Mutant by mutant: a nanobody against a SnoaL-like domain-containing protein

The target is a SnoaL-like domain-containing protein from Thermomonosporaceae, possibly one domain of a longer chain: MSDLYVPMPGAPALATEPPPTYEHPNVTLLKDGYTAFAKGDMDLIRGLLADDVVHRVPGRGPVCGEYRTPEEVLGFYVRLFELSGGTFHTEPYSVMANDEHGAALVQTYAERPGRILDGRAVDLFRIRDGKITEIRTLAEDQYADDAFWS
The binder is a nanobody, numbered sequentially along the chain shown, and it starts as: QVQLVESGGGLVQAGGSLTLSCVASGRTFDTVAYGWFRQAPGKEREFVAAIAWFTGITNYADSVKGRFTISRDDAKNTVYLQMNSLKPEETAVYYCAASRSPRPRLVEEVVDYWGQGTQVTVSS

Predicted starting complex, target first:
Amino acid sequence: MSDLYVPMPGAPALATEPPPTYEHPNVTLLKDGYTAFAKGDMDLIRGLLADDVVHRVPGRGPVCGEYRTPEEVLGFYVRLFELSGGTFHTEPYSVMANDEHGAALVQTYAERPGRILDGRAVDLFRIRDGKITEIRTLAEDQYADDAFWS
Amino acid sequence: QVQLVESGGGLVQAGGSLTLSCVASGRTFDTVAYGWFRQAPGKEREFVAAIAWFTGITNYADSVKGRFTISRDDAKNTVYLQMNSLKPEETAVYYCAASRSPRPRLVEEVVDYWGQGTQVTVSS
Repeated sequence: MSDLYVPMPGAPALATEPPPTYEHPNVTLLKDGYTAFAKGDMDLIRGLLADDVVHRVPGRGPVCGEYRTPEEVLGFYVRLFELSGGTFHTEPYSVMANDEHGAALVQTYAERPGRILDGRAVDLFRIRDGKITEIRTLAEDQYADDAFWS
Repeated sequence: QVQLVESGGGLVQAGGSLTLSCVASGRTFDTVAYGWFRQAPGKEREFVAAIAWFTGITNYADSVKGRFTISRDDAKNTVYLQMNSLKPEETAVYYCAASRSPRPRLVEEVVDYWGQGTQVTVSS
């Protein structure tokens, strides 16, 4: 967790206390986004998106494409919930970021009549001034994802 | 490999409370959900509660809603089940479970790792 922490040279070593664990603010931002998404908190999600945000979903399925503006991005999320009867969930297990970019390794689950999506994906992010400006969702098996959402 | 070790079981009177703990160790890469199942004598193992590790979203069996609370402590790699207002029919072996699937309600077929179980006995 604290691999990015580097103690200040010359600071006293506190043998009885471990060094503080620090997390890049953009990692915290992305984690907050996933928690908001899991709770369906669209207002909080909206607050994390830049006005010029783009969410790109590669592939050939009916939900694939580009969603521009926070309104279109939120509409895309609502569509995923509607198509899955409210079962769509993405759970990160690794979140990484620096000043301008982020990535999350995620497990994704959804149900539709006679179909289950239960697979891995990577979400890639661009971040500027504490707001997400770009999201790309890359499924480990895009053929399975396209079939599930068809 | 993830290893799950339960503790905290025991004998308690009806109406009483008990807290179970499950310590997860080993590789936990891409294991995203943890939960509890229970098995009463002569019955099939049944779902009790689950928590998504990162987001904290919880789900409960209808029979325990309002009385049981699942939680986790990230620093200790530990999942807890607080059981209040216990009933004699809740006498069972309680198993910790872990899964790569973030399915809101866990089912046995998606569980990747099981603990050995801890006995809970609720006397009338």
Every structure and every change in binding described here was computed by a structure prediction model; nothing was measured in the lab.

What happens when A52, in the nanobody's CDR2, becomes arginine (A52R)?
The mutant is predicted to bind more weakly, so the starting sequence remains the best design so far. A52 only grazes the target's H89 and E91. R52 reaches further and rests against E91, but P102 in CDR3 loses its contact with T108. An opposite charge beside E91 might look helpful, yet no salt bridge appears in the model. The new contact may simply not repay what a long, charged side chain costs here.

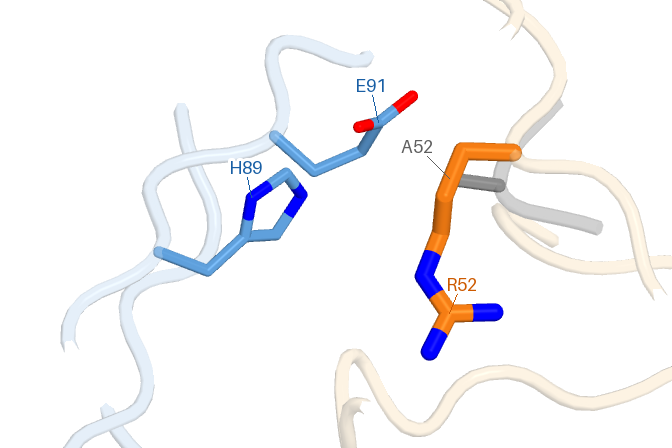
A52R in close-up, with the old side chain in gray, the new one in orange and the target's H89 and E91 in blue. Dashes in these pictures mark polar contacts in a single prediction; a bond that most other predictions lack is treated as absent in the text.

What does T55D do, a few residues further along CDR2?
It is predicted to be strongly deleterious, and the swap is dropped. T55 touches the target's Y34, T35, A38 and E91, and it hydrogen-bonds to E91 through both its backbone and its side chain. With D55 the model no longer settles on a trustworthy arrangement, so there are no new contacts to interpret. A likely reason is charge: aspartate would bring a second negative group up to E91.

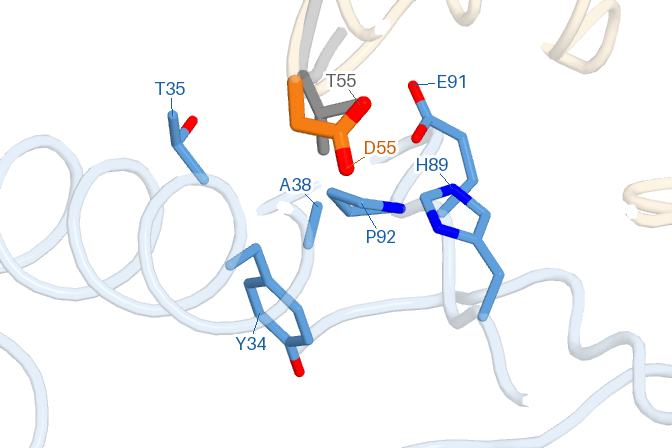
T55D, laid onto the earlier design's pose, near target residues Y34, T35, A38, H89, E91 and P92.

And if P102, in CDR3, is cut back to alanine (P102A)?
This mutant is predicted to bind more tightly, and it becomes the best design so far. The contacts alone would not suggest it. P102 leans on the target's H89, E91, Q107, T108 and Y109, while A102 keeps only Q107. One inference is that losing proline's rigid ring lets the loop settle more comfortably, which would outweigh the lost surface.

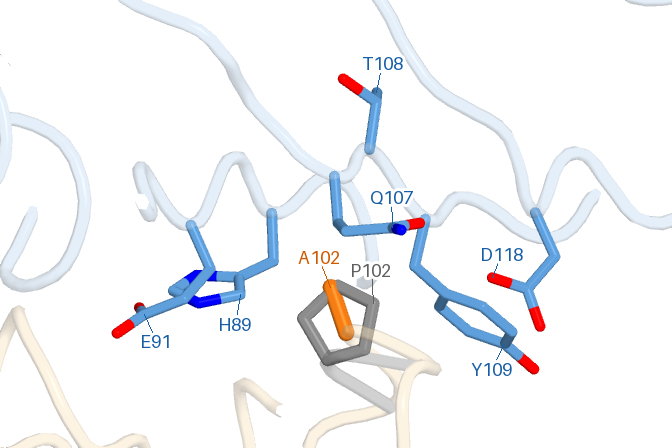
P102A in close-up, with target residues H89, E91, Q107, T108, Y109 and D118.

How does the design respond to D30Y, in CDR1?
The swap is predicted to be neutral, so D30 stays. D30 touches the target's Y93 and R120 and forms a salt bridge with R120. Y30 gives up that salt bridge but still lies against Y93, and the backbone of R100 loses a hydrogen bond to Q107. Perhaps the aromatic ring against Y93 makes up for the missing charge pair.

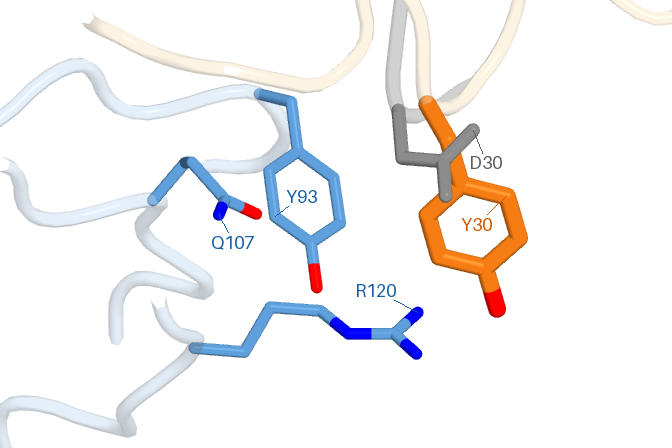
D30Y in close-up, with target residues Y93, Q107 and R120.

Position 55 again: what does T55N bring?
Predicted affinity is much lower, and T55 is kept. N55 touches only the target's T35, and both of threonine's hydrogen bonds to E91 are gone. The neighbors suffer too: F54 loses its backbone hydrogen bond to E91, and I57 comes away from A38. A102 picks up contacts with H89, E91 and T108, but these do not rescue the mutant. Asparagine is polar and uncharged, so charge cannot be the whole story at this position; losing the hold on E91 is the more probable cause.

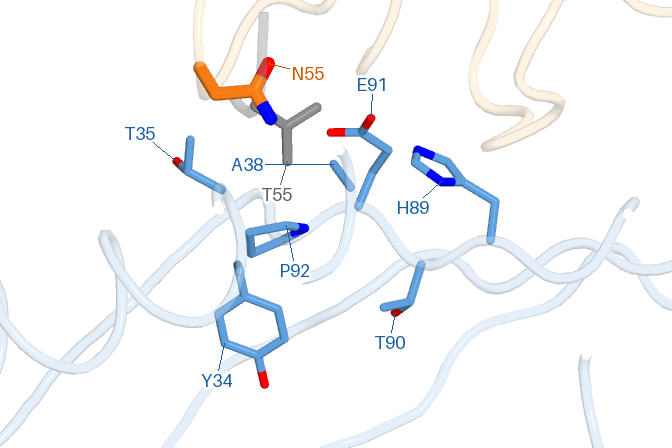
T55N in close-up, with target residues Y34, T35, A38, H89, T90, E91 and P92.

What if two swaps arrive together, D30A in CDR1 and R103K in CDR3?
The pair is expected to reduce affinity, and neither swap is carried forward. A30 still touches the target's Y93 but has no salt bridge with R120. K103 keeps everything R103 had: the hydrogen bond and packing with Y109, and the salt bridge with E111. Suspicion therefore falls on position 30, though the pair cannot prove it. Since D30Y lost the same salt bridge at no predicted cost, the small size of alanine may matter as much as the missing charge.

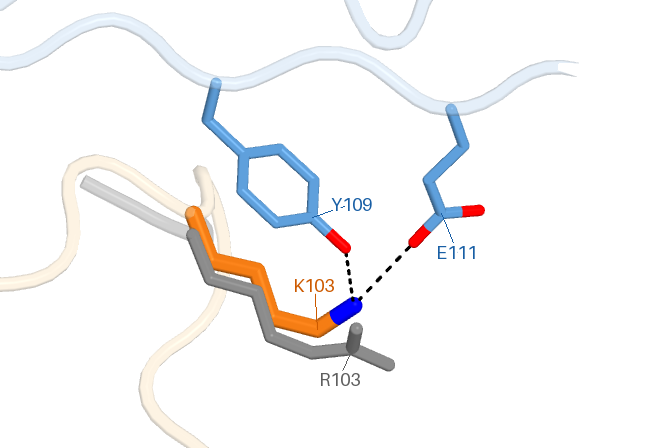
R103K in close-up, with target residues Y109 and E111.

Does it matter whether position 29, in CDR1, is phenylalanine or tyrosine (F29Y)?
Hardly, by this prediction: the mutant ranks level with the best design so far, which is left unchanged. F29 lies against the target's Y93, while Y29 makes only light contact with it. The two side chains are both aromatic and differ by one hydroxyl group, which may be why so little changes.

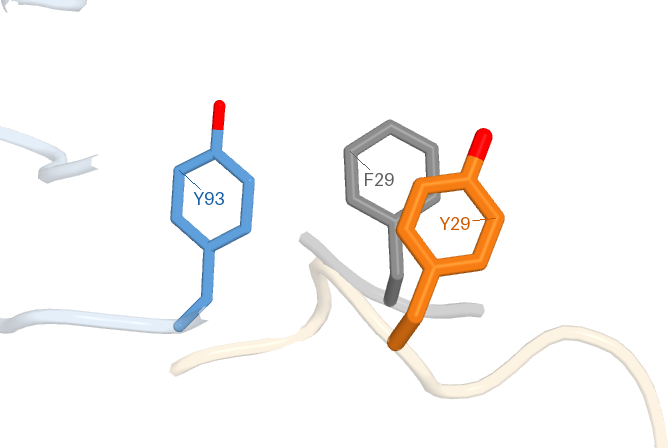
F29Y in close-up, with target residue Y93.

What do T31L, in CDR1, and A52L, in CDR2, do as a pair?
Together they are predicted to be beneficial, and both are carried forward into the best design so far. Residue 31 has no steady contact with the target before or after. At position 52 the change is visible: A52 grazes H89 and E91, whereas L52 sits firmly against both. Some contacts are lost nearby, from F54 to V95, T55 to T35 and I57 to A38. The added greasy surface at 52 is a plausible source of the gain, but the two swaps were not separated.

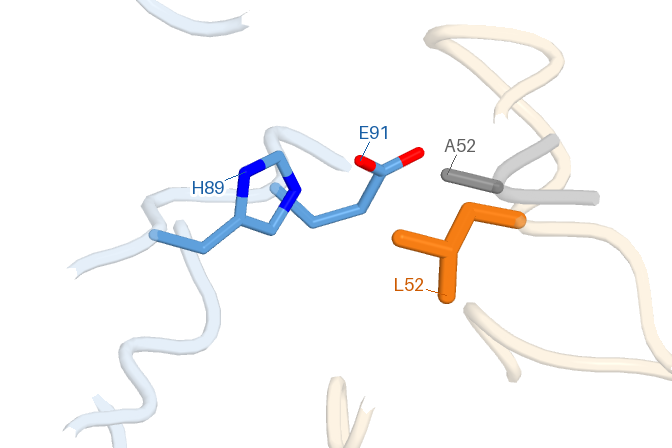
A52L in close-up, with target residues H89 and E91.

How does the CDR2 pair F54Q and T55H fare?
It ranks far lower, and both original residues stay. Q54 keeps its backbone hydrogen bond to the target's E91 and its contact with P92, but it no longer touches K31. H55 holds on to A38 and E91 and to one hydrogen bond with E91, while the backbone hydrogen bond and the contact with H89 disappear. L52 also lets go of E91. The mutant exchanges an aromatic side chain for a polar one and threonine for something bulkier, and either change could be to blame.

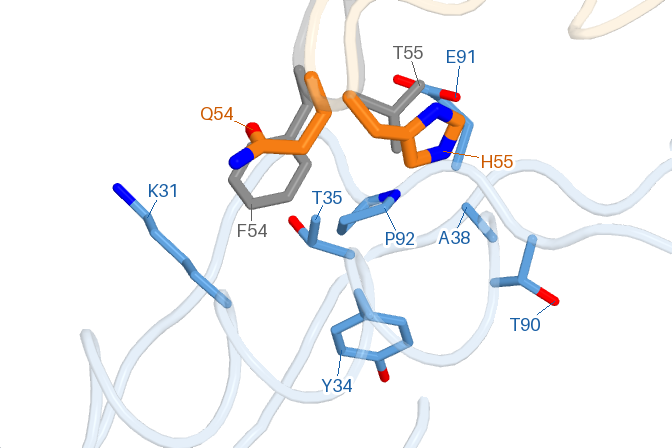
T55H and F54Q in close-up, with target residues K31, Y34, T35, A38, T90, E91 and P92.

What about A33N, in CDR1, with E108P, in CDR3?
This pair is predicted to enhance affinity, and both swaps join the best design so far. Neither position has a steady contact with the target, before or after, so the interface does not explain the gain. An indirect effect on the nanobody's own loops is possible, but nothing here demonstrates it or says which swap matters.

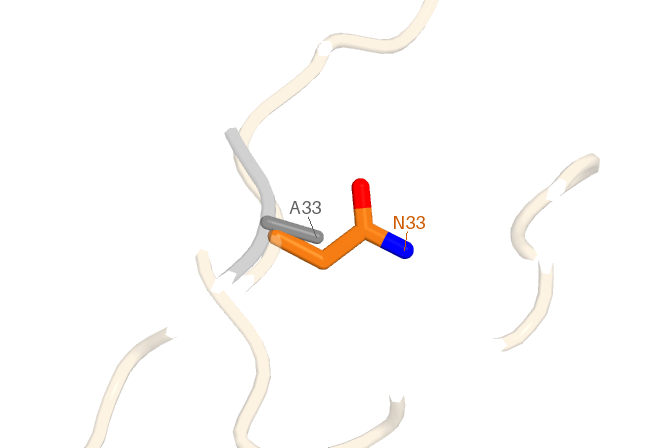
A33N in close-up, with no target residue close enough to be drawn.

Can a large aromatic residue serve at position 55, as in T55Y combined with R103K?
The mutant is predicted to bind far more weakly, and it is set aside. Y55 gathers plenty of contacts: it touches the target's Y34, T35, A38, E91 and P92, and its side chain hydrogen-bonds to the backbone of Y34 and T90. Yet both of threonine's hydrogen bonds to E91 are lost, L52 leaves H89, and the whole pose shifts. K103 still touches Y109 and gains a hydrogen bond to it. Tyrosine may be too big for this spot, so that more contacts come with a poorer overall fit, although the paired swap leaves some doubt.

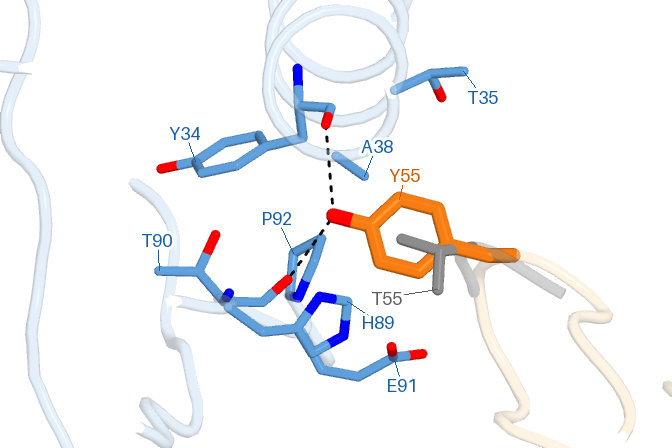
T55Y in close-up, with target residues Y34, T35, A38, H89, T90, E91 and P92.

Is I57L, in CDR2, any different from what it replaces?
Not noticeably: it is predicted to be neutral, and I57 is retained. I57 only brushes the target's A38 and H89, while L57 rests more firmly on A38. Isoleucine and leucine are similar in size and equally greasy, so a small effect is unsurprising.

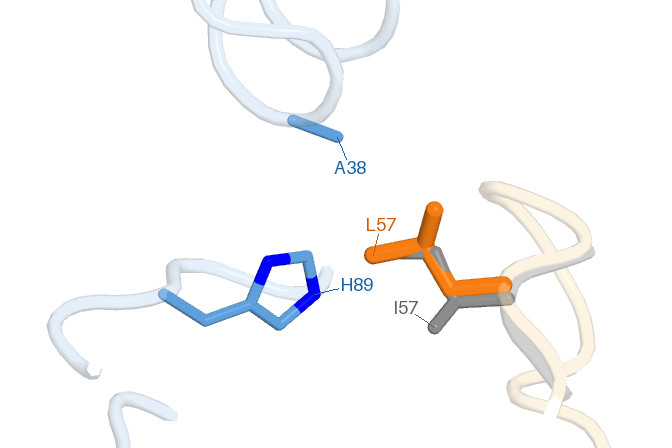
I57L in close-up, with target residues A38 and H89.

What follows from R100K and A102I, both in CDR3?
Predicted affinity is much lower, and both swaps are discarded. K100 leaves matters as they were, with one positive charge near the target's R120 replaced by another. I102 spreads over H89, E91, Q107, T108 and Y109, but the backbone hydrogen bond that A102 makes to D118 is lost. V32 also leaves Q107, and L52 and T55 both leave H89. The likeliest reading is that a bulky residue at 102 disturbs the contacts around it, much as proline there ranked below alanine.

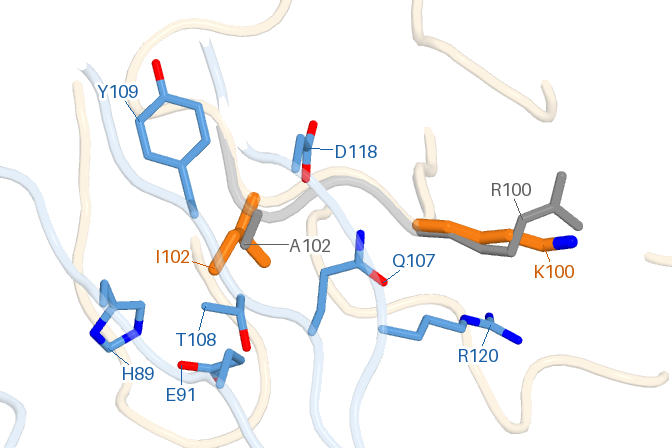
A102I and R100K in close-up, with target residues H89, E91, Q107, T108, Y109, D118 and R120.

Would R100L, which removes that positive charge near R120, do better alongside S101N?
No, the pair is predicted to be deleterious, and the best design so far stands. L100 only skims the target's Q107 and R120. N101 keeps the hydrogen bond to D118 and adds contact with Y109, and R103 gains a salt bridge with E111. Against that, T55 loses H89 and P104 loses Y109. Relieving the clash of like charges evidently does not lift the pair, and the contacts do not clearly say why.

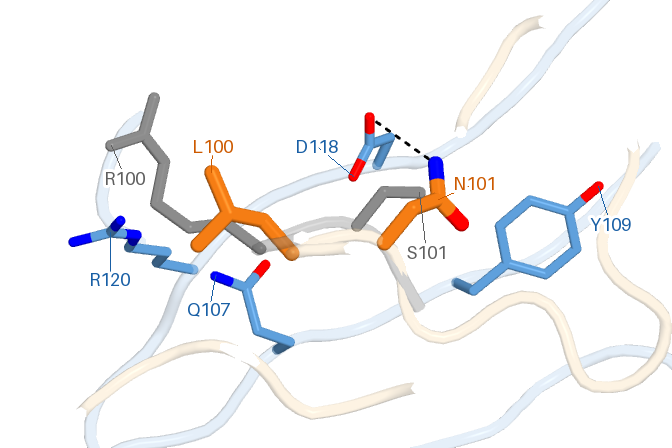
S101N and R100L in close-up, with target residues Q107, Y109, D118 and R120.

What do D30I, in CDR1, and I57S, in CDR2, do together?
The mutant ranks lower, and neither swap is kept. I30 touches the target's Y93 and R120 but cannot form D30's salt bridge with R120. S57 brushes A38 and H89 just as I57 does, though it offers a smaller, more polar surface. Either loss could contribute, and the pair does not separate them.

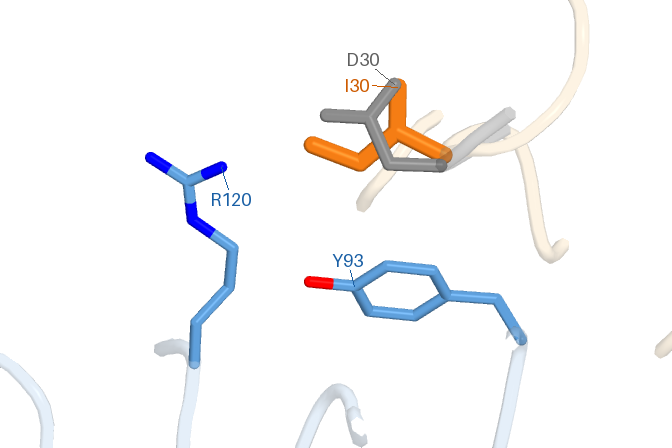
D30I in close-up, with target residues Y93 and R120.

How does the design take L52R in CDR2 together with A102I in CDR3?
Badly: it is expected to reduce affinity by a large margin, and both swaps are rejected. R52 still touches the target's H89 and E91, as L52 does. I102 again covers a wide patch, H89, T90, E91, Q107, T108 and Y109, and again the backbone hydrogen bond to D118 is missing. V32 loses Q107 and T55 loses H89. Bulk at 102 is a reasonable suspect, with the arginine at 52 perhaps adding to the harm.

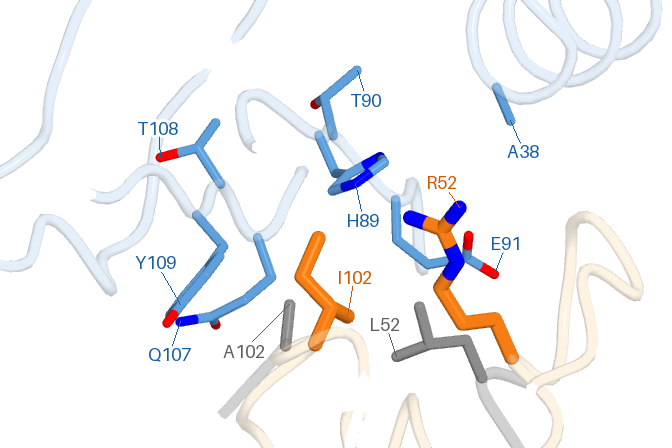
A102I and L52R in close-up, with target residues A38, H89, T90, E91, Q107, T108 and Y109.

And S101N with R103Y, both in CDR3?
Predicted affinity is far lower, and the original residues remain. Oddly, the listed contacts survive: N101 keeps its hydrogen bond to the target's D118, and Y103 still lies against Y109. The contacts therefore do not account for the size of the drop. Losing arginine's positive charge near the acidic E111 may play a part, but that is only a guess.

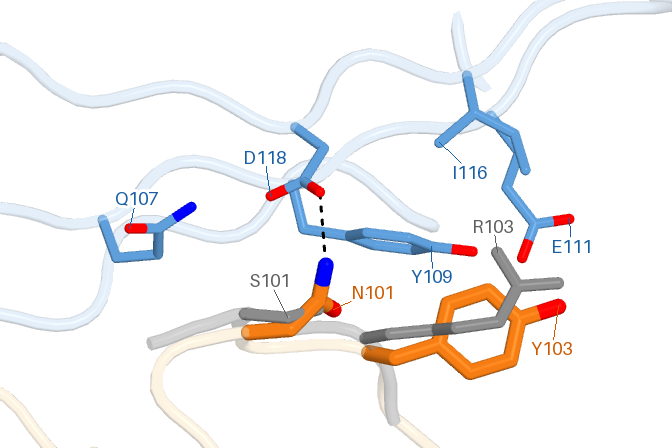
R103Y and S101N in close-up, with target residues Q107, Y109, E111, I116 and D118.

Which design ranks highest in the end?
It is the one carrying T31L, A33N, A52L, P102A and E108P, and it is predicted to bind far more tightly than the starting nanobody, with a confidently modelled interface. Its sequence is: QVQLVESGGGLVQAGGSLTLSCVASGRTFDLVNYGWFRQAPGKEREFVAAILWFTGITNYADSVKGRFTISRDDAKNTVYLQMNSLKPEETAVYYCAASRSARPRLVPEVVDYWGQGTQVTVSS

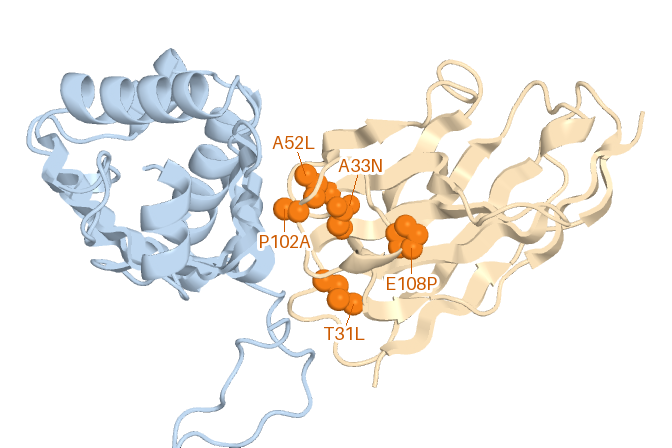
The whole final complex, with the target in pale blue, the binder in pale orange and the side chains that differ from the start as orange spheres.

What, then, does this target want from a binder?
The predictions favor a threonine at 55 above all. It hydrogen-bonds to the target's E91 through both backbone and side chain, and aspartate, asparagine, histidine and tyrosine all come with large predicted losses, the last two in pairs. Beside it, F54 covers K31 and P92; a polar replacement was seen only in a losing pair.

At 102 they favor something small. Alanine ranks above proline, and isoleucine appears only in pairs that do far worse, despite touching more of the target. At 52 a greasy leucine against H89 and E91 looks promising, though it arrived with T31L, while arginine did worse there on its own.

Position 29 wants an aromatic residue to meet Y93, and either phenylalanine or tyrosine will do. At 30, aspartate pairs with R120 and tyrosine ranks equally well; alanine and isoleucine appear only in weaker pairs. Position 57 accepts isoleucine or leucine, with serine in doubt.

In CDR3, S101 hydrogen-bonds to D118, and R103 lies against Y109. Keeping both is the cautious choice, as is keeping R100 despite its like charge near R120, since swaps at these three positions were tried only in losing pairs. V32 and P104 also touch the target but were never varied.

What is best avoided is added negative charge next to E91, bulk at 55 or 102, and the assumption that more contacts mean tighter binding. Residues away from the interface deserve attention too: A33N and E108P improved the prediction together without touching the target.